Designing a minibinder against Sporosarcina FliS

The starting design is a 68-residue minibinder rich in glutamate, and the model cannot place it reliably on its target, the flagellar protein FliS from Sporosarcina. All structures and outcomes here are computed, and none comes from a laboratory measurement.

Target sequence: MYIKRAIEVYQTTASTTTPTIDSIIQLLNEMSSLLSETQATTERVANPDVTEPLKKLQYVLFELMGVVDQRSEEGKRLVLQYVVINQSLLTVQLHKYYELLPEIREQLDQLAEAWSEARQNQRRERFTTNSL

Starting design: MEERIEELKERLEELLEKYEELTEELVESFINGSTDGADFRRMFKALQALDDEALEAMDEIEEEEEEE

A model of the two together, with the target as the first chain:
Amino acid sequence: MYIKRAIEVYQTTASTTTPTIDSIIQLLNEMSSLLSETQATTERVANPDVTEPLKKLQYVLFELMGVVDQRSEEGKRLVLQYVVINQSLLTVQLHKYYELLPEIREQLDQLAEAWSEARQNQRRERFTTNSL
Amino acid sequence: MEERIEELKERLEELLEKYEELTEELVESFINGSTDGADFRRMFKALQALDDEALEAMDEIEEEEEEE
Repeated sequence: MYIKRAIEVYQTTASTTTPTIDSIIQLLNEMSSLLSETQATTERVANPDVTEPLKKLQYVLFELMGVVDQRSEEGKRLVLQYVVINQSLLTVQLHKYYELLPEIREQLDQLAEAWSEARQNQRRERFTTNSL
Repeated sequence: MEERIEELKERLEELLEKYEELTEELVESFINGSTDGADFRRMFKALQALDDEALEAMDEIEEEEEEE
């Protein structure tokens, strides 16, 4: 239910400045939590309705892809990861192949880790002259 | 009624297939290091359009199934 709030924060930041790395990491973690809840529902209910959470996730992913600097190799790599995740989400929605949900969640966690590394590299550049 | 749902499912299969083809093309171009920014952005826009069409078709299927 709070994915819409995360999107609102992201859109507000994007309209004035590039979103912060912390905001992107938080959004990815919220999406991973949404998928964890969705996965639990698919395991508990025989005919789960998972369309709305998966659609929200796809909208969020395309918004995130839109602000990535696609001219850099890191940006292209991030967009490609988002595209692969979105393809998996479409497969789940069309074919009801819920066994993909754990893999999608792992990919979201890998994206959050990649952004965390980017944040740490920015901090290293600030202090890198002294780092061994 | 069931003809409408079957048409929408066929449309979704076509959209997913096109999405997979563009994704593979984009991945290959990136791995080979040959994708310029304009081509990458063009393929991304095409994927975005396919996703919008797929989501719209899924909404229509959901509405048709709920009428039952």

Each round makes replacements in the binder and compares the result with the parent, the best design up to that point.

1. What do M58K and D59L, neighbors in the binder's second helix, do? They leave the ranking about level. A hydrophobic side chain becomes charged and a charged one hydrophobic, but neither design settles on the target, so there are no dependable contacts to compare. The starting design remains the parent.

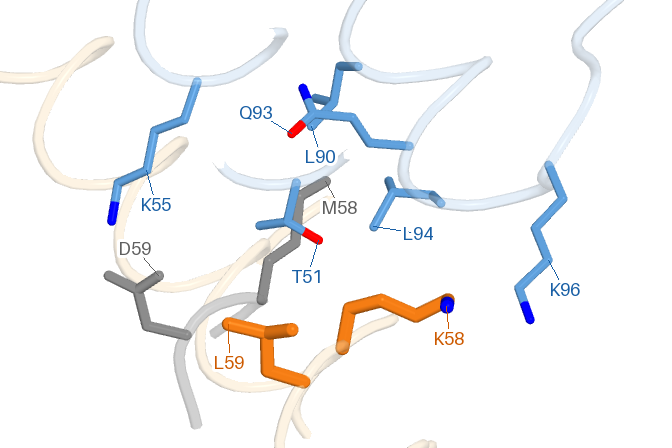
M58K and D59L near the target's Lys55, Leu94 and Lys96, with old side chains gray, new ones orange and target residues blue. The close-ups each come from a single predicted structure, whose polar contacts are dashed; the text counts only contacts that most of the models share.

2. How does the design fare with F40Y and D51M, also in the second helix? It ranks lower. Position 40 gains a hydroxyl and position 51 loses its charge. The placement is uncertain before and after, so contacts cannot explain the drop, and neither replacement is kept.

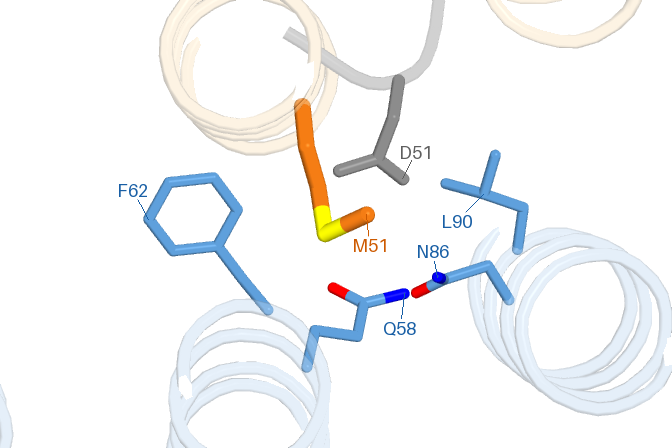
D51M with the target's Gln58, Phe62, Asn86 and Leu90.

3. What follows from D39E, F40Y and F44L, early in the second helix? The calculation strongly favors them. The binder now has a defined position: Tyr40 hydrogen-bonds to the backbone of the target's Met65 and rests against Met65, Gln70 and Val79. The binder's Leu44 also meets Met65, while Glu39 has no consistent partner. Tyrosine plausibly suits this spot by combining a ring with a hydrogen-bond donor, though it was not sufficient alongside D51M in round 2. All three replacements pass into the new parent.

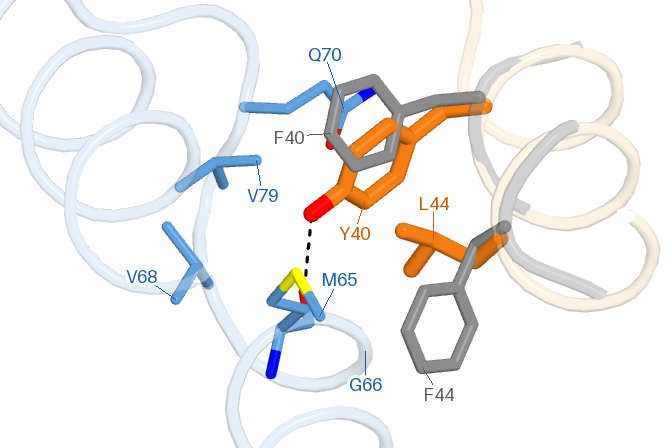
F40Y and F44L in superimposed designs, with the target's Met65, Gln70 and Val79.

4. Where do Y19T and F30D, in the first helix, leave the design? It is far less likely to bind, by the model, and its placement becomes uncertain. In the parent, Tyr19 hydrogen-bonds to the target's Asn86 and lies against Gln87 and Leu90, while Phe30 covers the target's Gln70, Lys76, Val79 and Leu80. Threonine probably lacks the reach, and aspartate brings charge to a largely nonpolar patch. The parent stands.

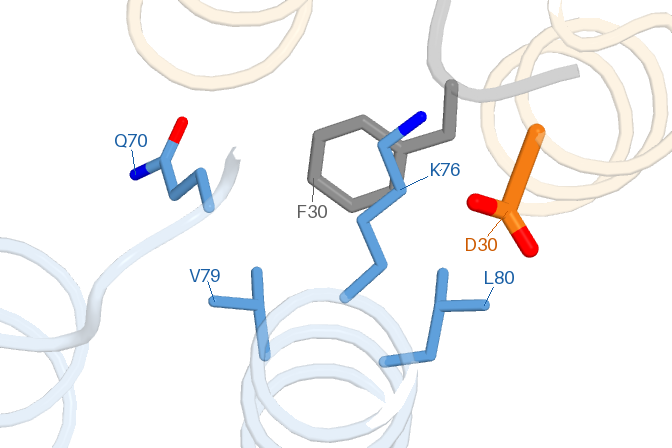
F30D with the target's Gln70, Lys76, Val79 and Leu80.

5. What if F30D comes with L12F in the first helix and L44M in the second? The variant ranks far lower, has no reliable docking position and is dropped. The parent's Leu12 touches the target's Leu94, and its Leu44 touches Met65. Both positions stay hydrophobic, which makes the recurring Asp30 a reasonable suspect, although it is never tested alone.

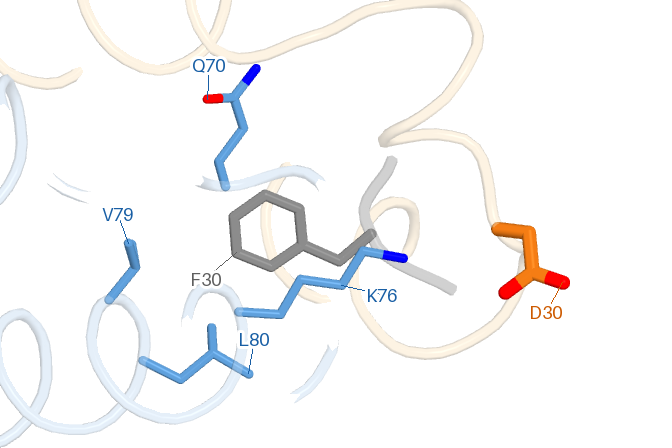
F30D in superimposed designs, beside the target's Lys76, Val79 and Leu80.

6. How does the model judge Y40Q and Q48L in the second helix? Predicted binding is much weaker, and the binder can no longer be placed with confidence. Glutamine can donate a hydrogen bond, but it lacks the ring that Tyr40 lays against the target's Met65, Gln70 and Val79. Losing Gln48, which rests on the target's Phe62, may also contribute. The parent is unchanged.

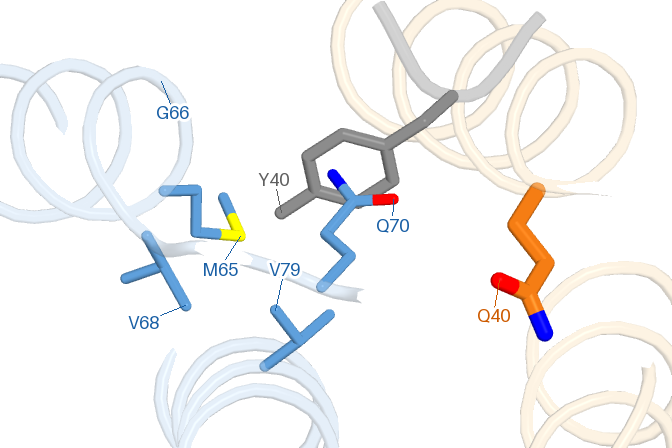
Y40Q with the target's Met65, Gln70 and Val79.

7. What comes of L44K and D51Y, along the same helix? The pair badly underperforms in silico and leaves no dependable arrangement. Lysine puts a charge where Leu44 meets the target's Met65. The parent's Asp51 hydrogen-bonds to the target's Gln58 and Asn86 while touching Phe62 and Leu90, a space that tyrosine may overfill. Both replacements are discarded.

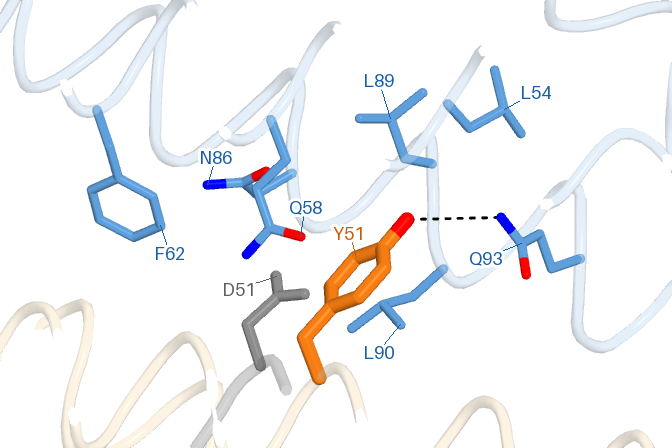
D51Y among the target's Gln58, Phe62, Asn86 and Leu90.

8. What happens with L12M and F30Y in the first helix, plus L55H in the second? The calculation strongly disfavors them. Met12 still meets the target's Leu94, but Tyr30 keeps only Lys76 and Leu80 from the patch that Phe30 covered. His55 gains hydrogen bonds to the target's Gln58 and Gln93 and leaves Leu90, while the binder's Asp51 loses Asn86 and Leu90. The new bonds and some added contacts elsewhere apparently do not offset these losses, and the parent stays.

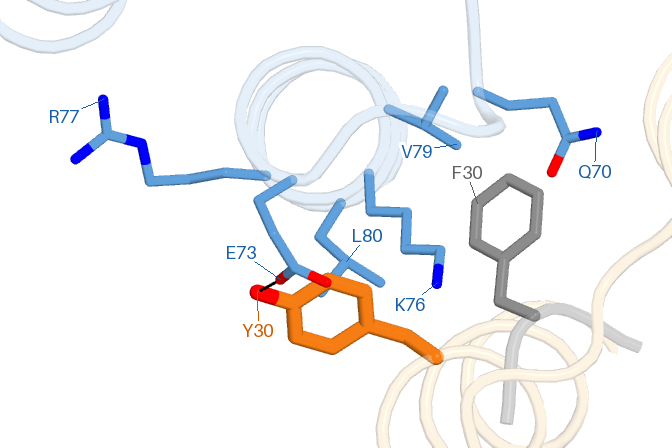
F30Y with the target's Gln70, Lys76, Val79 and Leu80.

9. What is the effect of T23V in the first helix and L55V in the second? The design outperforms its parent in silico. Thr23 only grazes the target's Val83 and Gln87, whereas Val23, with a methyl in place of the hydroxyl, sits against Val83. The binder's Val55 keeps the target's Lys55 but gives up Leu90 and Gln93. The better nonpolar match at 23 is a possible reason, though the two effects cannot be separated. This variant becomes the parent.

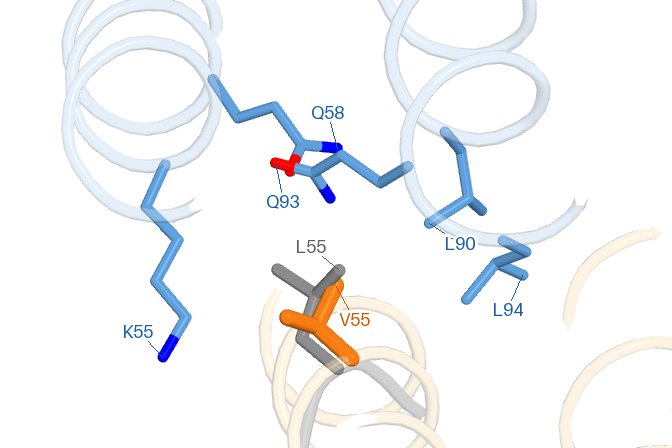
L55V with the target's Lys55, Leu90 and Gln93.

10. How do F30V and D51M, one in each helix, compare with this parent? They rank lower. Val30 reaches the target's Gln70 and Lys76 but no longer Val79 or Leu80. Met51 fits against the target's Gln58, Phe62 and Leu90 but lacks aspartate's hydrogen bonds, and the binder's Tyr19 also loses its bond to Asn86. Disruption of this polar cluster may outweigh the contacts gained elsewhere. Neither replacement is carried forward.

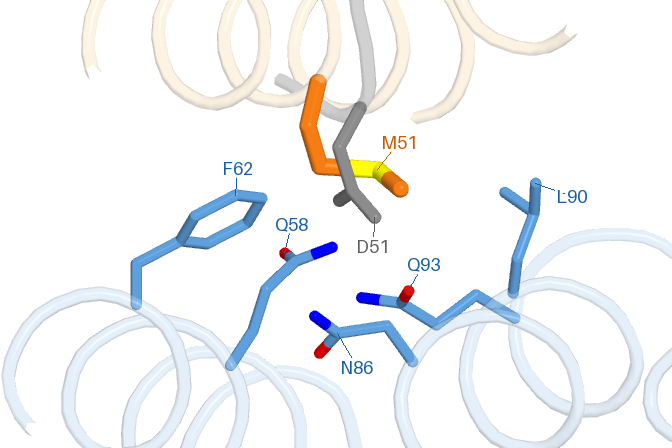
D51M beside the target's Gln58, Phe62 and Asn86.

11. What about F30H in the first helix with M58L in the second? Predicted binding is far weaker. His30 hydrogen-bonds to the backbone of the target's Lys76 but loses Leu80, and the binder's loop residue Thr35 loses its backbone bond to the target's Gln70. Leu58 keeps the target's Leu94 and adds Gln93. A polar ring may suit the patch at 30 poorly, but these modest shifts do not fully explain so large a drop. The parent is retained.

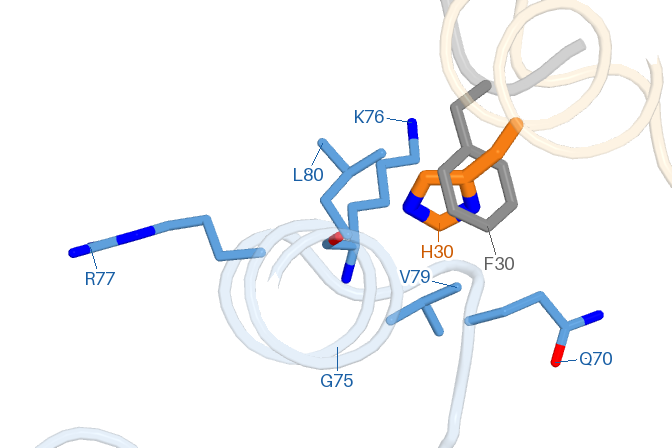
F30H with the target's Gln70, Lys76, Val79 and Leu80.

12. How does the model respond to T35S in the loop with G37L and L47F in the second helix? The variant is far less likely to bind, by the model, and has no settled position. In the parent, Thr35's backbone bonds to the target's Gln70, Gly37 skims that residue, and Leu47 lies on the target's Phe62. Added bulk at 37 or 47 could crowd the interface, and losing glycine could strain the turn. None of the three is kept.

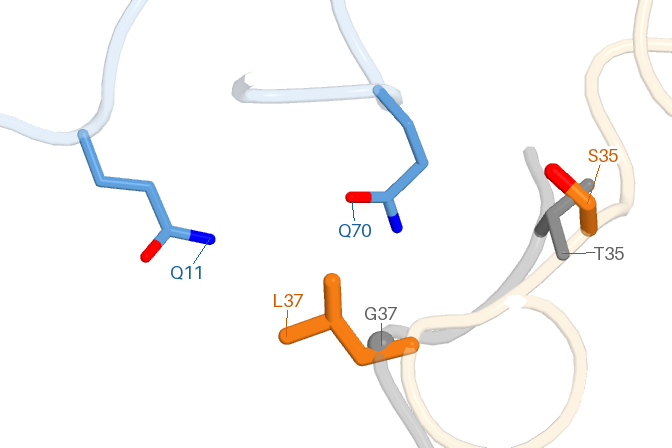
T35S and G37L in superimposed designs, with the target's Gln11 and Gln70.

13. What do V55I and D59V, a turn apart in the second helix, change? The ranking stays about the same. Ile55 adds contact with the target's Leu90, while Val59 gives up Asp59's salt bridge to the target's Lys55, and the binder's Asp51 slips off the target's Phe62. Gains and losses may cancel, or each may matter little. The parent continues.

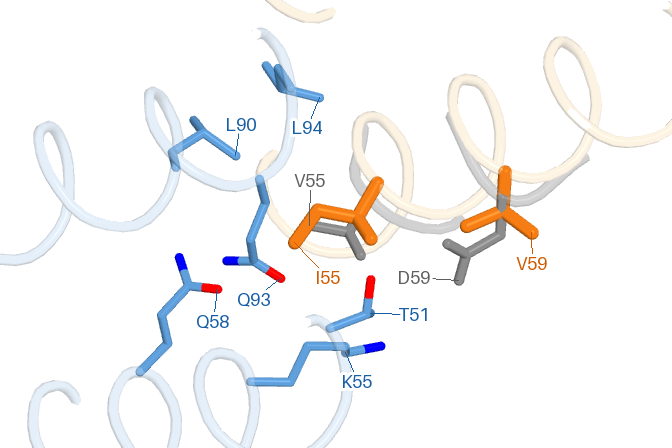
V55I and D59V with the target's Lys55 and Leu90.

14. Where does the design land with F30Y in the first helix and Q48R and D51T in the second? It underperforms in silico. Arg48 stays on the target's Phe62 and adds a salt bridge to Glu63. However, Tyr30 again misses the target's Gln70 and Val79, and Thr51 bonds to Asn86 but no longer to Gln58. The binder also loses Thr35's backbone bond to Gln70 and Glu62's salt bridge to the target's Lys96. These losses seem to dominate, so the parent stands.

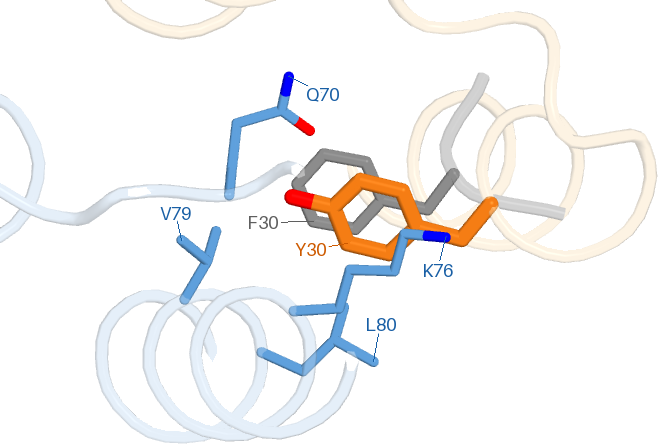
F30Y beside the target's Gln70, Lys76, Val79 and Leu80.

15. What results from L16K in the first helix and D51N in the second? The calculation disfavors them. Asn51 preserves aspartate's hydrogen bonds and other contacts, but Lys16 only brushes the target's Leu94, where Leu16 sat snugly. The binder's Glu62 also trades its salt bridge with the target's Lys96 for a position near the like-charged Asp49. The trouble may lie at that end of the interface, though losing the charge at 51 could count too. Both replacements are set aside.

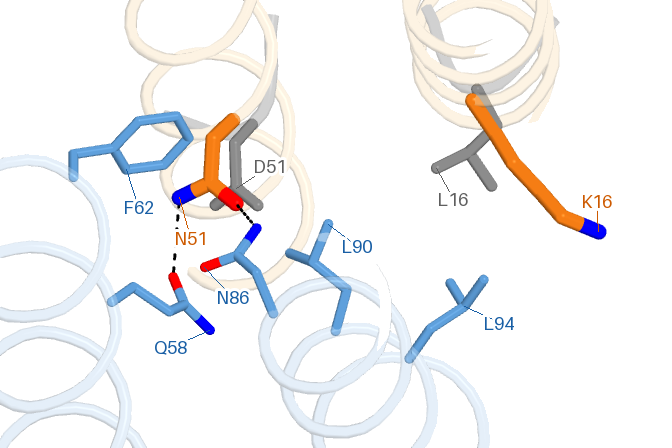
D51N and L16K with the target's Gln58, Asn86 and Leu94.

16. How do L44V and A54M, both in the second helix, fare? Predicted binding is weaker. The shorter Val44 still touches the target's Met65, and Met54 reaches the target's Leu90, whereas Ala54 only grazed Leu94. The binder's Asp59 loses its salt bridge, but that loss came with no net cost in round 13, so the contacts offer no clear explanation. The parent remains.

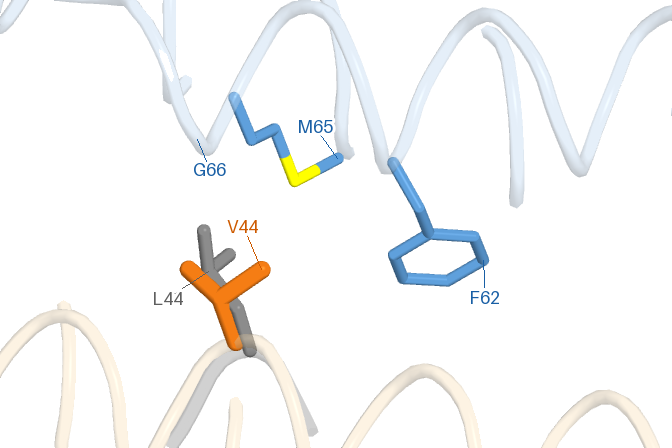
L44V with the target's Phe62, Met65 and Gly66.

17. What happens when D36E in the loop joins Y40Q and M58I in the second helix? The design ranks far lower. Gln40 loses tyrosine's bond to the backbone of the target's Met65 and its contact with Val79. Glu36 has no regular partner, and the backbones of the binder's Phe30 and Thr35 lose their bonds to the target's Lys76 and Gln70. Ile58 keeps the target's Leu94 and adds Gln93. Together with round 6, this suggests that Tyr40 helps anchor the loop end. The variant is dropped.

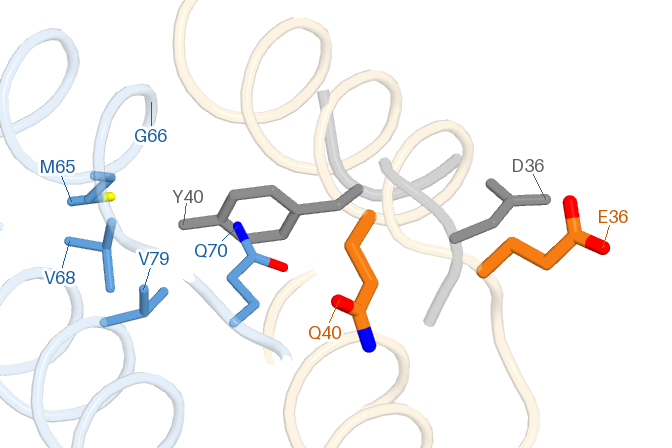
Y40Q and D36E with the target's Met65, Gln70 and Val79.

18. What does F30V in the first helix do alongside D36T in the loop? The pair is favored by the calculation. Val30 touches the target's Gln70, Lys76 and Val79, while the binder's Val27 and Ile31 take over Leu80, and Ile31's backbone now bonds to Lys76. Thr36 makes a backbone hydrogen bond to the target's Gln70, which Asp36 only skimmed. The binder's Val23 loses the target's Val83. The smaller residue at 30 may let its neighbors close in, but F30V ranked lower with D51M in round 10, so it cannot take the credit alone. Both replacements are kept.

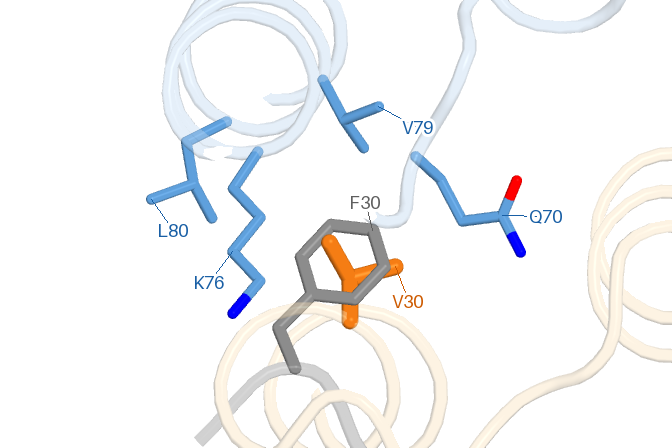
F30V with the target's Gln70, Lys76, Val79 and Leu80.

The round 18 design is the best overall, carrying T23V, F30V, D36T, D39E, F40Y, F44L and L55V. It ranks far above the start and has a confidently predicted interface.

Final design: MEERIEELKERLEELLEKYEELVEELVESVINGSTTGAEYRRMLKALQALDDEAVEAMDEIEEEEEEE

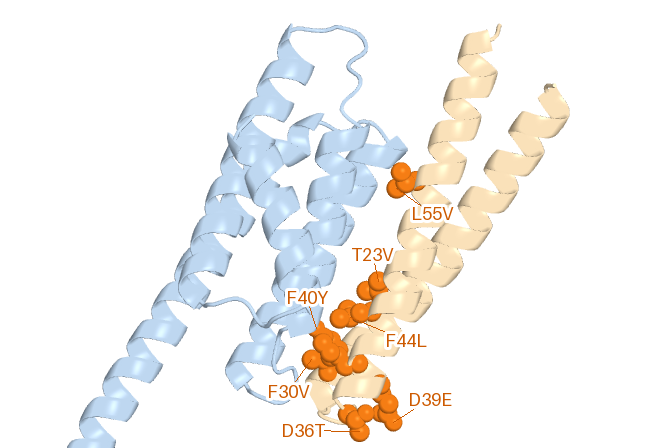
The whole final complex, with the target pale blue, the binder pale orange and side chains that differ from the start as orange spheres.

Against FliS, the predictions favor two helices that lay nonpolar side chains along the target, with hydrogen bonds at particular points. At the loop end, they favor Tyr40 against the target's Met65, Gln70 and Val79, with Leu44 beside it. Position 30 suits a nonpolar residue, phenylalanine or, in the right company, valine, with the binder's Val27 and Ile31 covering the target's Leu80. The backbones of Thr35 and Thr36 hold the target's Gln70.

In the middle, the favored design uses Asp51 to bond to the target's Gln58 and Asn86, Tyr19 to reach Asn86 and Leu90, and Glu20 to bond to Gln87. The binder's Leu47 and Gln48 rest on the target's Phe62. At the far end, the binder's Leu12, Leu16 and Met58 surround the target's Leu94, and an aliphatic residue suits position 55. The binder's Asp59 and Glu62 pair with the target's Lys55 and Lys96, although the first of these bridges appears replaceable.

The predictions disfavor designs with aspartate, histidine or tyrosine at binder position 30, glutamine at 40, lysine at 16 or 44, or any of the substitutes tried for Asp51. Every replacement was made in combination, so these preferences are inferences, firmest where they recur across rounds.